A patch crowded with carboxylates, broken up by lysines and offering little nonpolar surface, asks a binder to replace the water around many charged groups. That is the problem at this site on an archaeal DUF115 domain-containing protein, and the binder is an antibody Fv. All structures and binding effects here are computed predictions, not measurements.

Target sequence: MIFNKTKFGKIWIDQNKYKHDIYLYPDGTIEKRDKSHSPRIGGHRSLSEWEINKILEQNPEIVIIGMGQSGVLPFTEKVEEILDKLDNRDDIEVIKGNTPDILDKTNNALTSGKKVAGIFHTTC

Starting Fv: VH: QVQLVQSGAEVKKPGSSVKVSCKASGYNFDSLYLSWVRQAPGQGLEYLGIIEVFYGTTNYNEKFKGRVTITADKSTSTAYMELSSLRSEDTAVYYCARVYQTGSQNYYAIRVWGQGTMVTVSS VL: DVVMTQSPLSLPVTLGQPASISCRSSQSLVTSLGDNLLYWFQQRPGQSPRRLIYKVSNRDSGVPDRFSGSGSGTDFTLKISRVEAEDVGVYYCMQAIQSPTTFGQGTKLEIK

Predicted structure:
């Protein structure tokens, strides 16, 4: 699996073009992001506690968060707390960044043999 | 648990250079952001710069730009800070520190500190 | 550069009494999304700094609940409800809103 590129509202993975935000699961499944649990912060749909818990269910060793083309994916205070606690653990790696800037880190993680999960915001 | 182990104390003459090492363990080195901070005797903390290990990208405090070089060797999981044209006012304990990206934007905050390396600059 | 100003710089305290340390920044530490990027570190004598509090009020793992942080914008406070002998050291605030990262001057806590 190779994350090839991203543009506003789009991400290319292998031979597929996705015109929306996605989840990546450790088994290699790609799923359309569900924003229905995401409150707005500053006019933008936030990353929800429901979403973080959803991708953690499969016990990933690496969690990747693509924060959009310009890094405009707000976190609720609860999500910030969860991510800070994950970053303090030794058994899980958290990688955050603007979505164009993390594709190479994602591809590196996918070749590591570790369980990788992610959330990829593709717009702002 | 991330551990940052630094090289031993050094005594240097003015005008020379020093290179301090920082070996990381307990985490994927390639994914680290590492900063360097110094503390002169009896004084506060002063930021030198940061490296994003994965890309080798650096950002330096403008006060030290041109004298400080931060590098990383992925094969040995070791970062380095080199300070050139040493002066007596560069006498300090030099720390490497693990940084994490905080918030929903690109902000970087220190989380874990190495044990420090004393660098003494004297004639 | 963001200037971080602590007060007091020297804080003698009687064992079991409260202590309070102020940190003021020259500009807002608030992100466009409402986070306050203010951090507290403790440096015990002869040791490297240790993170106590992240993002104003969140205690790090293993930090006693007698430590608490508060504030927003440009004005922040670290409180110790009952000072213990092990709390001796220098306390630093740090901002992460703007490069270069900057620290307060430090507050030396001593038992009188």
């Amino acid at each position: 699996m190779i994350f090839n590129k991203t543009k506003f509202g789009k991400i290319w993975i292998d031979q597929n073009k996705y015109k929306h935000d996605i989840y990546l699961y450790p088994d290699g499944t790609i799923e359309k992001r569900d924003k229905s649990h995401s409150p707005r912060i500053g006019g933008h749909r936030s990353l929800s506690e429901w979403e973080i818990n959803k991708i953690l269910e499969q016990n990933p060793e690496i969690v990747i968060i693509g924060m959009g083309q310009s890094g405009v994916l707000p976190f609720t205070e609860k999500v910030e707390e969860i991510l800070d606690k994950l970053d303090n653990r030794d058994d899980i790696e958290v990688i955050k960044g603007n979505t164009p800037d993390i594709l190479d880190k994602t591809n590196n993680a996918l070749t590591s043999g570790k369980k990788v999960a992610g959330i990829f915001h593709t717009t702002c | 648990q991330v551990q940052l182990v630094q090289s031993g104390a050094e005594v240097k003459k003015p005008g020379s250079s020093v290179k301090v090492s920082c070996k990381a363990s307990g985490y994927n080195f390639d994914s680290l952001y590492l900063s360097w901070v110094r503390q002169a005797p009896g004084q506060g903390l002063e930021y030198l710069g940061i490296i994003e290990v994965f890309y080798g990208t650096t950002n330096y405090n403008e006060k030290f730009k041109g004298r400080v070089t931060i590098t990383a060797d992925k094969s040995t999981s070791t970062a380095y800070m080199e300070l050139s044209s040493l002066r007596s006012e560069d006498t300090a304990v030099y720390y490497c520190a693990r940084v994490y990206q905080t918030g929903s934007q690109n902000y970087y905050a220190i989380r874990v500190w190495g044990q420090g390396t004393m660098v003494t600059v004297s004639s | 550069d963001v200037v971080m100003t602590q007060s007091p710089l020297s804080l003698p305290v009687t064992l079991g009494q409260p202590a309070s340390i102020s940190c003021r920044s020259s500009q807002s530490l608030v992100t466009s999304l409402g986070d306050n990027l203010l951090y507290w570190f403790q440096q015990r004598p002869g040791q490297s700094p240790r993170r106590l509090i992240y993002k104003v009020s969140n205690r790090d793992s293993g930090v006693p609940d007698r430590f608490s942080g508060s504030g927003s914008g440009t004005d922040f406070t670290l409180k110790i409800s009952r000072v213990e002998a092990e709390d001796v050291g220098v306390y630093y605030c740090m901002q992460a809103i703007q490069s270069p990262t900057t620290f307060g001057q430090g507050t030396k806590l001593e038992i009188k």

H: and L: mark the antibody's heavy and light chains, numbered sequentially rather than by an antibody scheme, and unprefixed residues belong to the target. Each design is built on and compared with the baseline, the best design so far.

H:F54L/L:D60S is predicted to bind much more weakly than the starting Fv. In the baseline, H:Phe54 in CDR-H2 lies against Asp104, Lys105 and Asn108 on a target helix, while L:Asp60 makes no consistent contact. The variant cannot be placed reliably. Leucine may cover that helix less well than a flat ring, though the swaps are not tested separately.

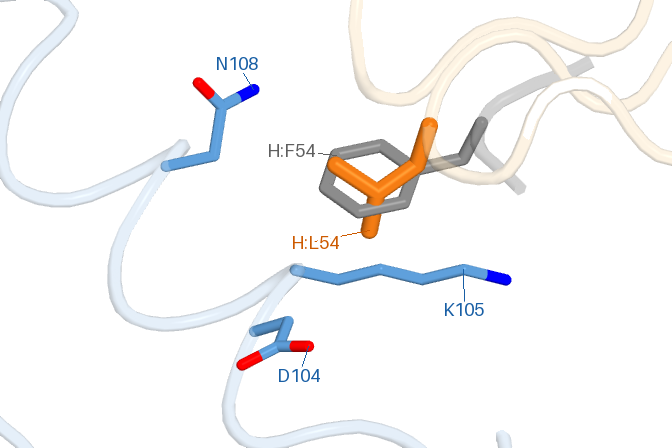
H:F54L beside Asp104, Lys105 and Asn108, with the old side chain gray, the new one orange and target residues blue. These views use one predicted model apiece and draw its polar contacts as dashes; only those that persist from model to model count as bonds in the text.

H:S31L/L:D60N is predicted to be beneficial and becomes the baseline. In CDR-H1, H:Ser31 trades a hydrogen bond to Glu93 for leucine contacts with Ile95 and Lys105, plausibly burying nonpolar surface. L:Asn60 has no regular partner. The Fv also shifts: H:Asp30 reaches Asn108, H:Arg111 pairs with Asp90 and L:Tyr54 meets Asn88, while the salt bridge from H:Arg98 to Asp87 is among the losses.

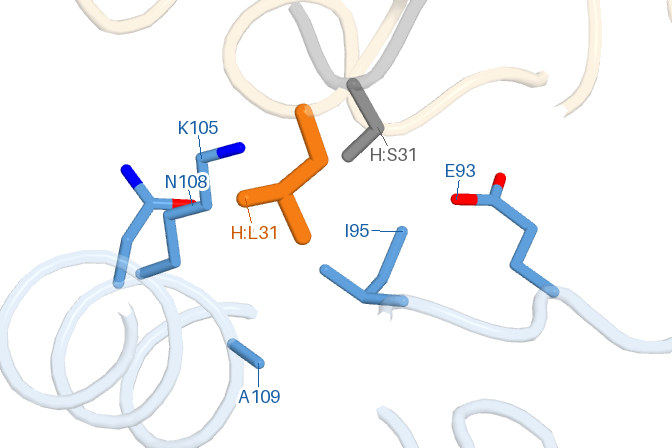
H:S31L among Glu93, Ile95, Lys105 and Ala109.

With H:Q101H/H:T102Y, the prediction is a strongly destabilized complex. These CDR-H3 neighbors normally hydrogen-bond to the target, H:Gln101 through its backbone to Lys96 and H:Thr102 to Asp84. Two rings may crowd the loop, but the variant's position is too uncertain to show this.

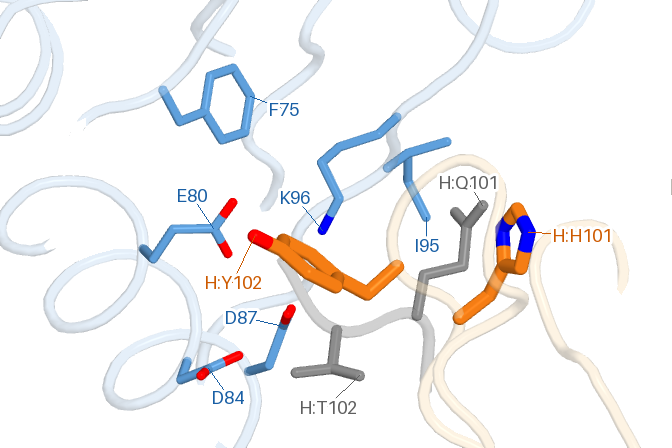
H:Q101H/H:T102Y laid onto the baseline pose near Asp84, Asp87 and Lys96.

H:G103Y/H:R111Y is predicted to be highly deleterious. H:Gly103 sits at the edge of contact with Phe75, Glu80 and Lys96, and H:Arg111 engages the Asn88 backbone and the Asp90 carboxylate. No dependable arrangement emerges for the variant. Tyrosine cannot replace the salt bridge and may not fit where glycine does.

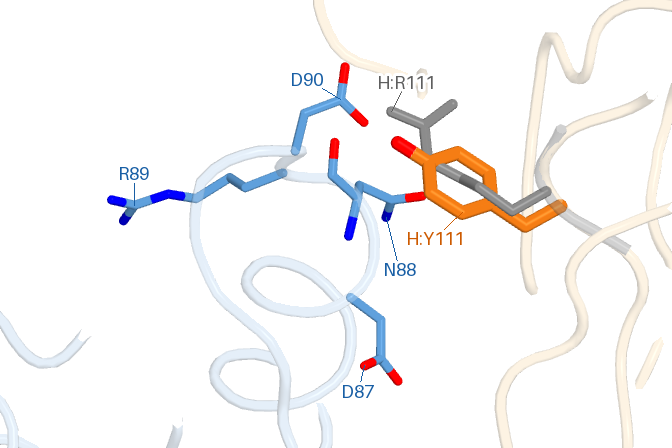
H:R111Y beside Asp87, Asn88, Arg89 and Asp90.

For H:L31W/H:F54T, much weaker binding is predicted. H:Leu31 and H:Phe54 both rest on Lys105, so this design enlarges one of its neighbors and shrinks another. Either change could spoil the fit, and the modelled complex is too doubtful to say which.

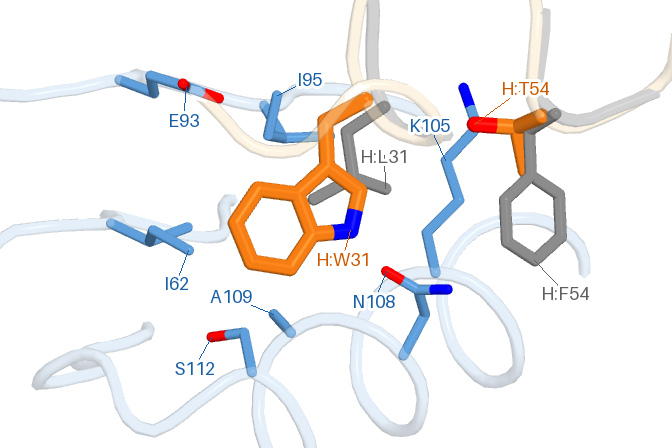
H:L31W/H:F54T laid onto the baseline pose near Ile95, Lys105 and Asn108.

H:F54W/H:S104N is predicted to destabilize the complex severely. Tryptophan keeps an aromatic ring at the position facing Asp104, Lys105 and Asn108, and asparagine replaces a serine that only grazes Met67, Leu73, Phe75 and Glu80. The variant finds no convincing placement. Aromatic character alone may not suffice, although the asparagine could equally be responsible.

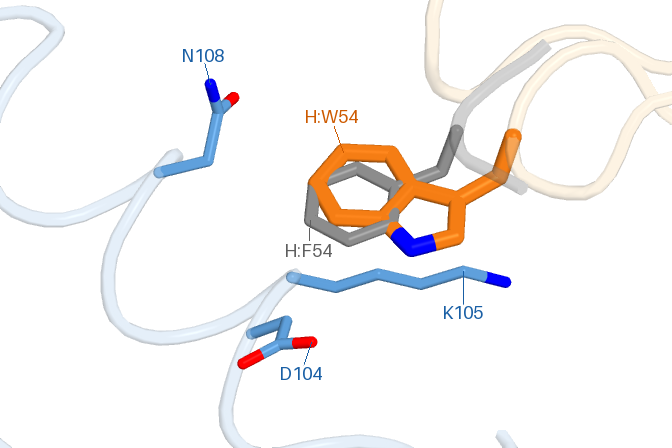
H:F54W against Asp104, Lys105 and Asn108.

H:T102V/L:D35S is predicted to bind more tightly, and both swaps are carried forward. L:Asp35 in CDR-L1 holds a negative charge near Glu80 and Asp84, so neutral serine probably relieves repulsion even without a lasting contact. H:Val102 gives up threonine's hydrogen bond to Asp84 and only brushes it, a loss the pair evidently tolerates. Elsewhere, H:Tyr27 settles against Glu93.

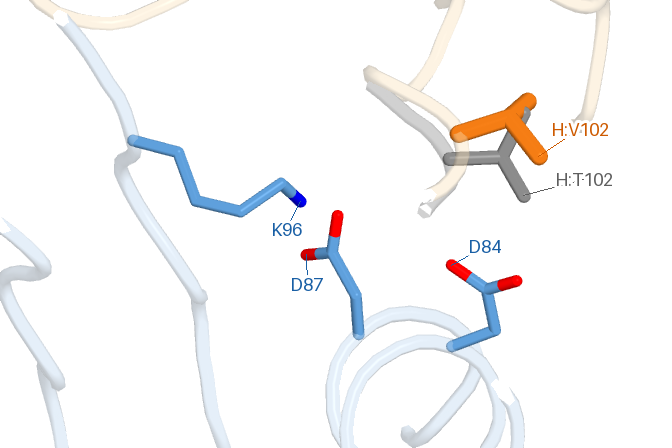
H:T102V near Asp84, Asp87 and Lys96.

The predicted effect of H:F54H/H:S104V is strongly deleterious. Histidine still meets Asp104 and Lys105 but misses Asn108, and adjacent H:Tyr55 loses its contact with Lys105. H:Val104 touches Met67, Phe75 and Lys96 but lacks serine's backbone and side-chain hydrogen bonds to Glu80. The added nonpolar contact apparently does not repay these losses.

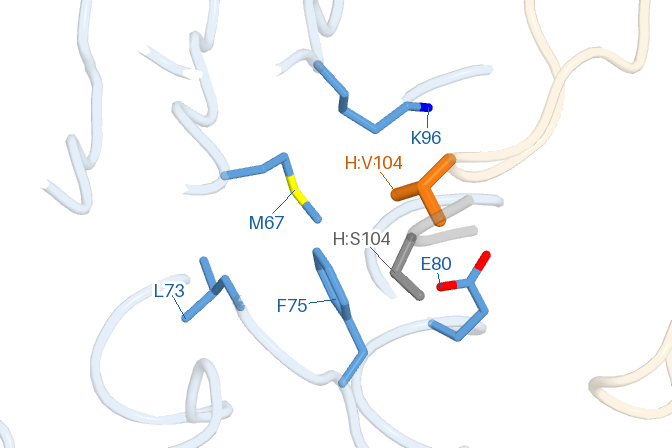
H:S104V among Met67, Phe75, Glu80 and Lys96.

H:Q101K/H:G103I is predicted to bind far more weakly. H:Lys101 keeps the backbone hydrogen bond to Lys96 but no longer lies against it, perhaps because their charges repel. H:Ile103 nestles among Phe75, Glu80, Leu83 and Lys96, yet glycine's backbone bond to Asp84 disappears, as does that of H:Ser104 to Glu80. The loop's backbone geometry may matter more than filling this space.

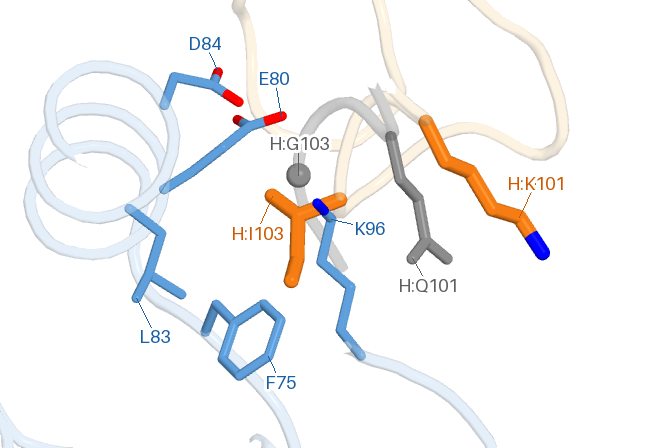
H:Q101K/H:G103I with Phe75, Glu80, Leu83, Asp84 and Lys96.

H:Y27F/H:Y100N is predicted to stabilize the complex, giving a new baseline. Where H:Tyr100 leans on Asp84 and Asp87, asparagine hydrogen-bonds to both the backbone and side chain of Asp87, suggesting that a small amide suits this acidic stretch. H:Phe27 lacks the hydroxyl that bonds to Glu93 and keeps only marginal contact. Meanwhile L:Ser35 gains a bond to Glu80, H:Ser104 loses its side-chain bond there, and H:Gln101 switches to bonding the Lys96 backbone.

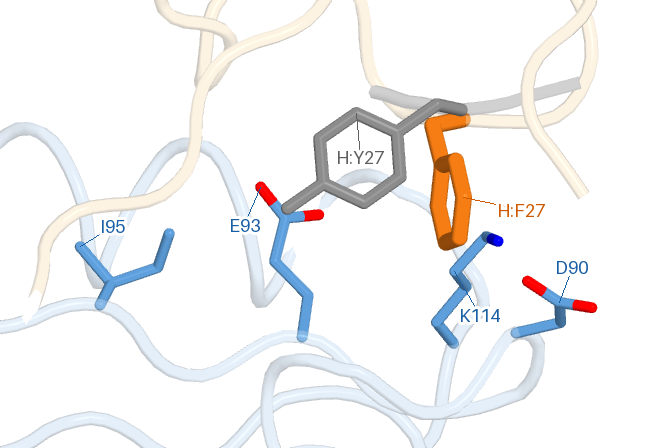
H:Y27F near Asp90, Glu93 and Ile95.

H:E52K/L:K55L gives weaker predicted binding. Each swap removes a salt bridge: H:Glu52 pairs with Lys105, and L:Lys55 in CDR-L2 with Asp84. The new H:Lys52 finds no stable partner, while L:Leu55 still touches Asp84 but cannot balance its charge. Lost charge pairing is the likely cost.

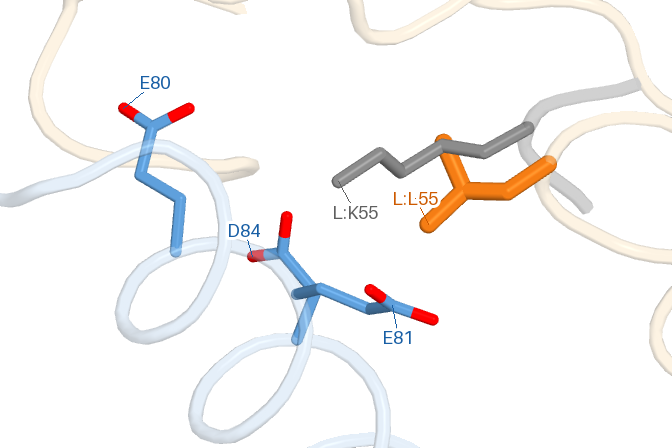
L:K55L beside Glu80, Glu81 and Asp84.

H:D30Y/H:F54P is predicted to destabilize the complex greatly. Both original residues engage Asn108, H:Asp30 by a hydrogen bond and H:Phe54 with its ring. Proline removes that aromatic surface and may distort CDR-H2, but there is no trustworthy structure from which to read the new contacts.

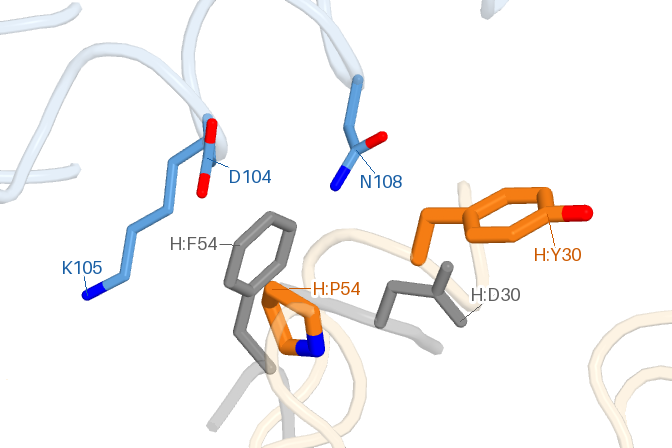
H:D30Y/H:F54P around Asp104, Lys105 and Asn108.

H:V102T/L:L33K is predicted to be deleterious. Threonine restores the hydrogen bond to Asp84, but L:Lys33 hardly reaches Glu80, on which leucine rests, and forms no salt bridge. The bonds from L:Ser35 to Glu80 and H:Gln101 to Lys96 also vanish, and together these losses may outweigh the restored bond.

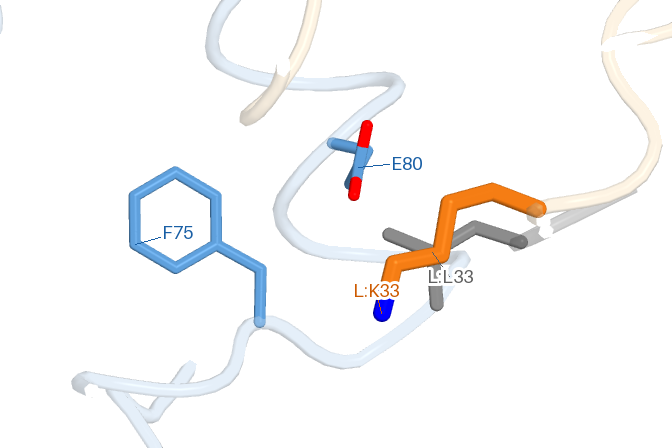
L:L33K near Phe75 and Glu80.

With H:Y55E/L:K55R, the Fv is predicted to bind more weakly. H:Tyr55 hydrogen-bonds to the Asp101 backbone and lies along Lys105, whereas glutamate maintains neither contact. L:Arg55 preserves the Asp84 salt bridge and adds contact with Glu81. The missing tyrosine is thus the likelier cause, though it is not isolated.

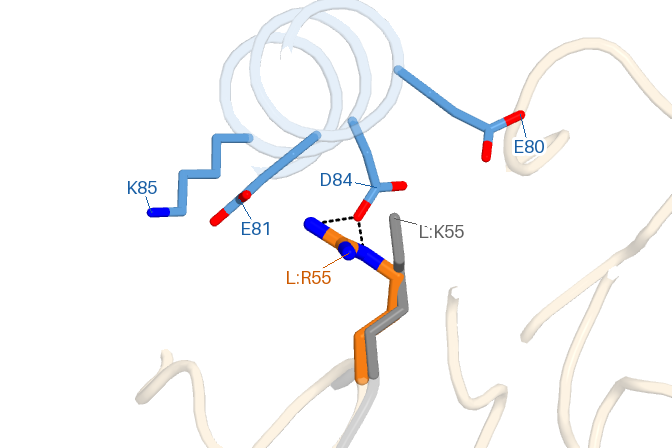
L:K55R beside Glu80, Glu81, Asp84 and Lys85.

The best design of the series carries H:Y27F/H:S31L/H:Y100N/H:T102V/L:D35S/L:D60N. It is predicted to bind much more tightly than the starting Fv, with a confidently modelled interface.

Its sequence: VH: QVQLVQSGAEVKKPGSSVKVSCKASGFNFDLLYLSWVRQAPGQGLEYLGIIEVFYGTTNYNEKFKGRVTITADKSTSTAYMELSSLRSEDTAVYYCARVNQVGSQNYYAIRVWGQGTMVTVSS VL: DVVMTQSPLSLPVTLGQPASISCRSSQSLVTSLGSNLLYWFQQRPGQSPRRLIYKVSNRNSGVPDRFSGSGSGTDFTLKISRVEAEDVGVYYCMQAIQSPTTFGQGTKLEIK

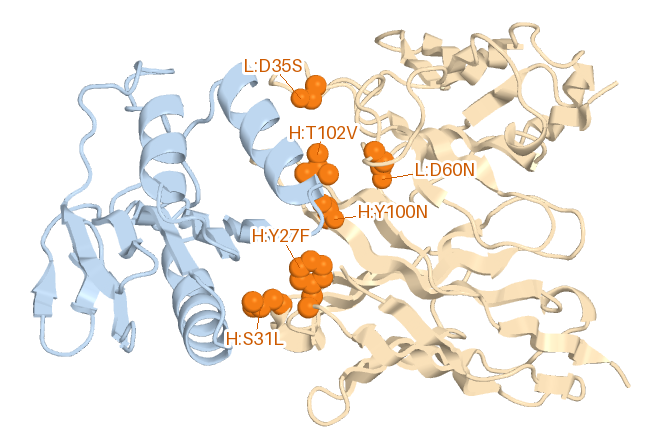
The whole final complex, with the target pale blue, the binder pale orange and side chains that differ from the start as orange spheres.

Because the swaps come in pairs, preferences at single positions remain inferences. Around Lys105 and Asn108, the predictions favor a medium-sized aliphatic residue at H:Leu31, rings at H:Phe54 and H:Tyr55, a countercharge at H:Glu52 and a hydrogen-bonding partner at H:Asp30. Every design replacing H:Phe54, whether with leucine, threonine, tryptophan, histidine or proline, is predicted to bind far more weakly.

Along the acidic stretch from Glu80 to Asp90, they favor small neutral polar residues at H:Asn100, H:Ser104 and L:Ser35, modest nonpolar ones at H:Val102 and L:Leu33, and cations that reach a carboxylate, as L:Lys55 and H:Arg111 do. They also favor keeping H:Gln101 and H:Gly103, which tie CDR-H3 to Lys96 and Asp84. They argue against adding bulk at the tip of that loop, placing an acid beside Glu80 and Asp84, or giving up established salt bridges and backbone hydrogen bonds for nonpolar contact.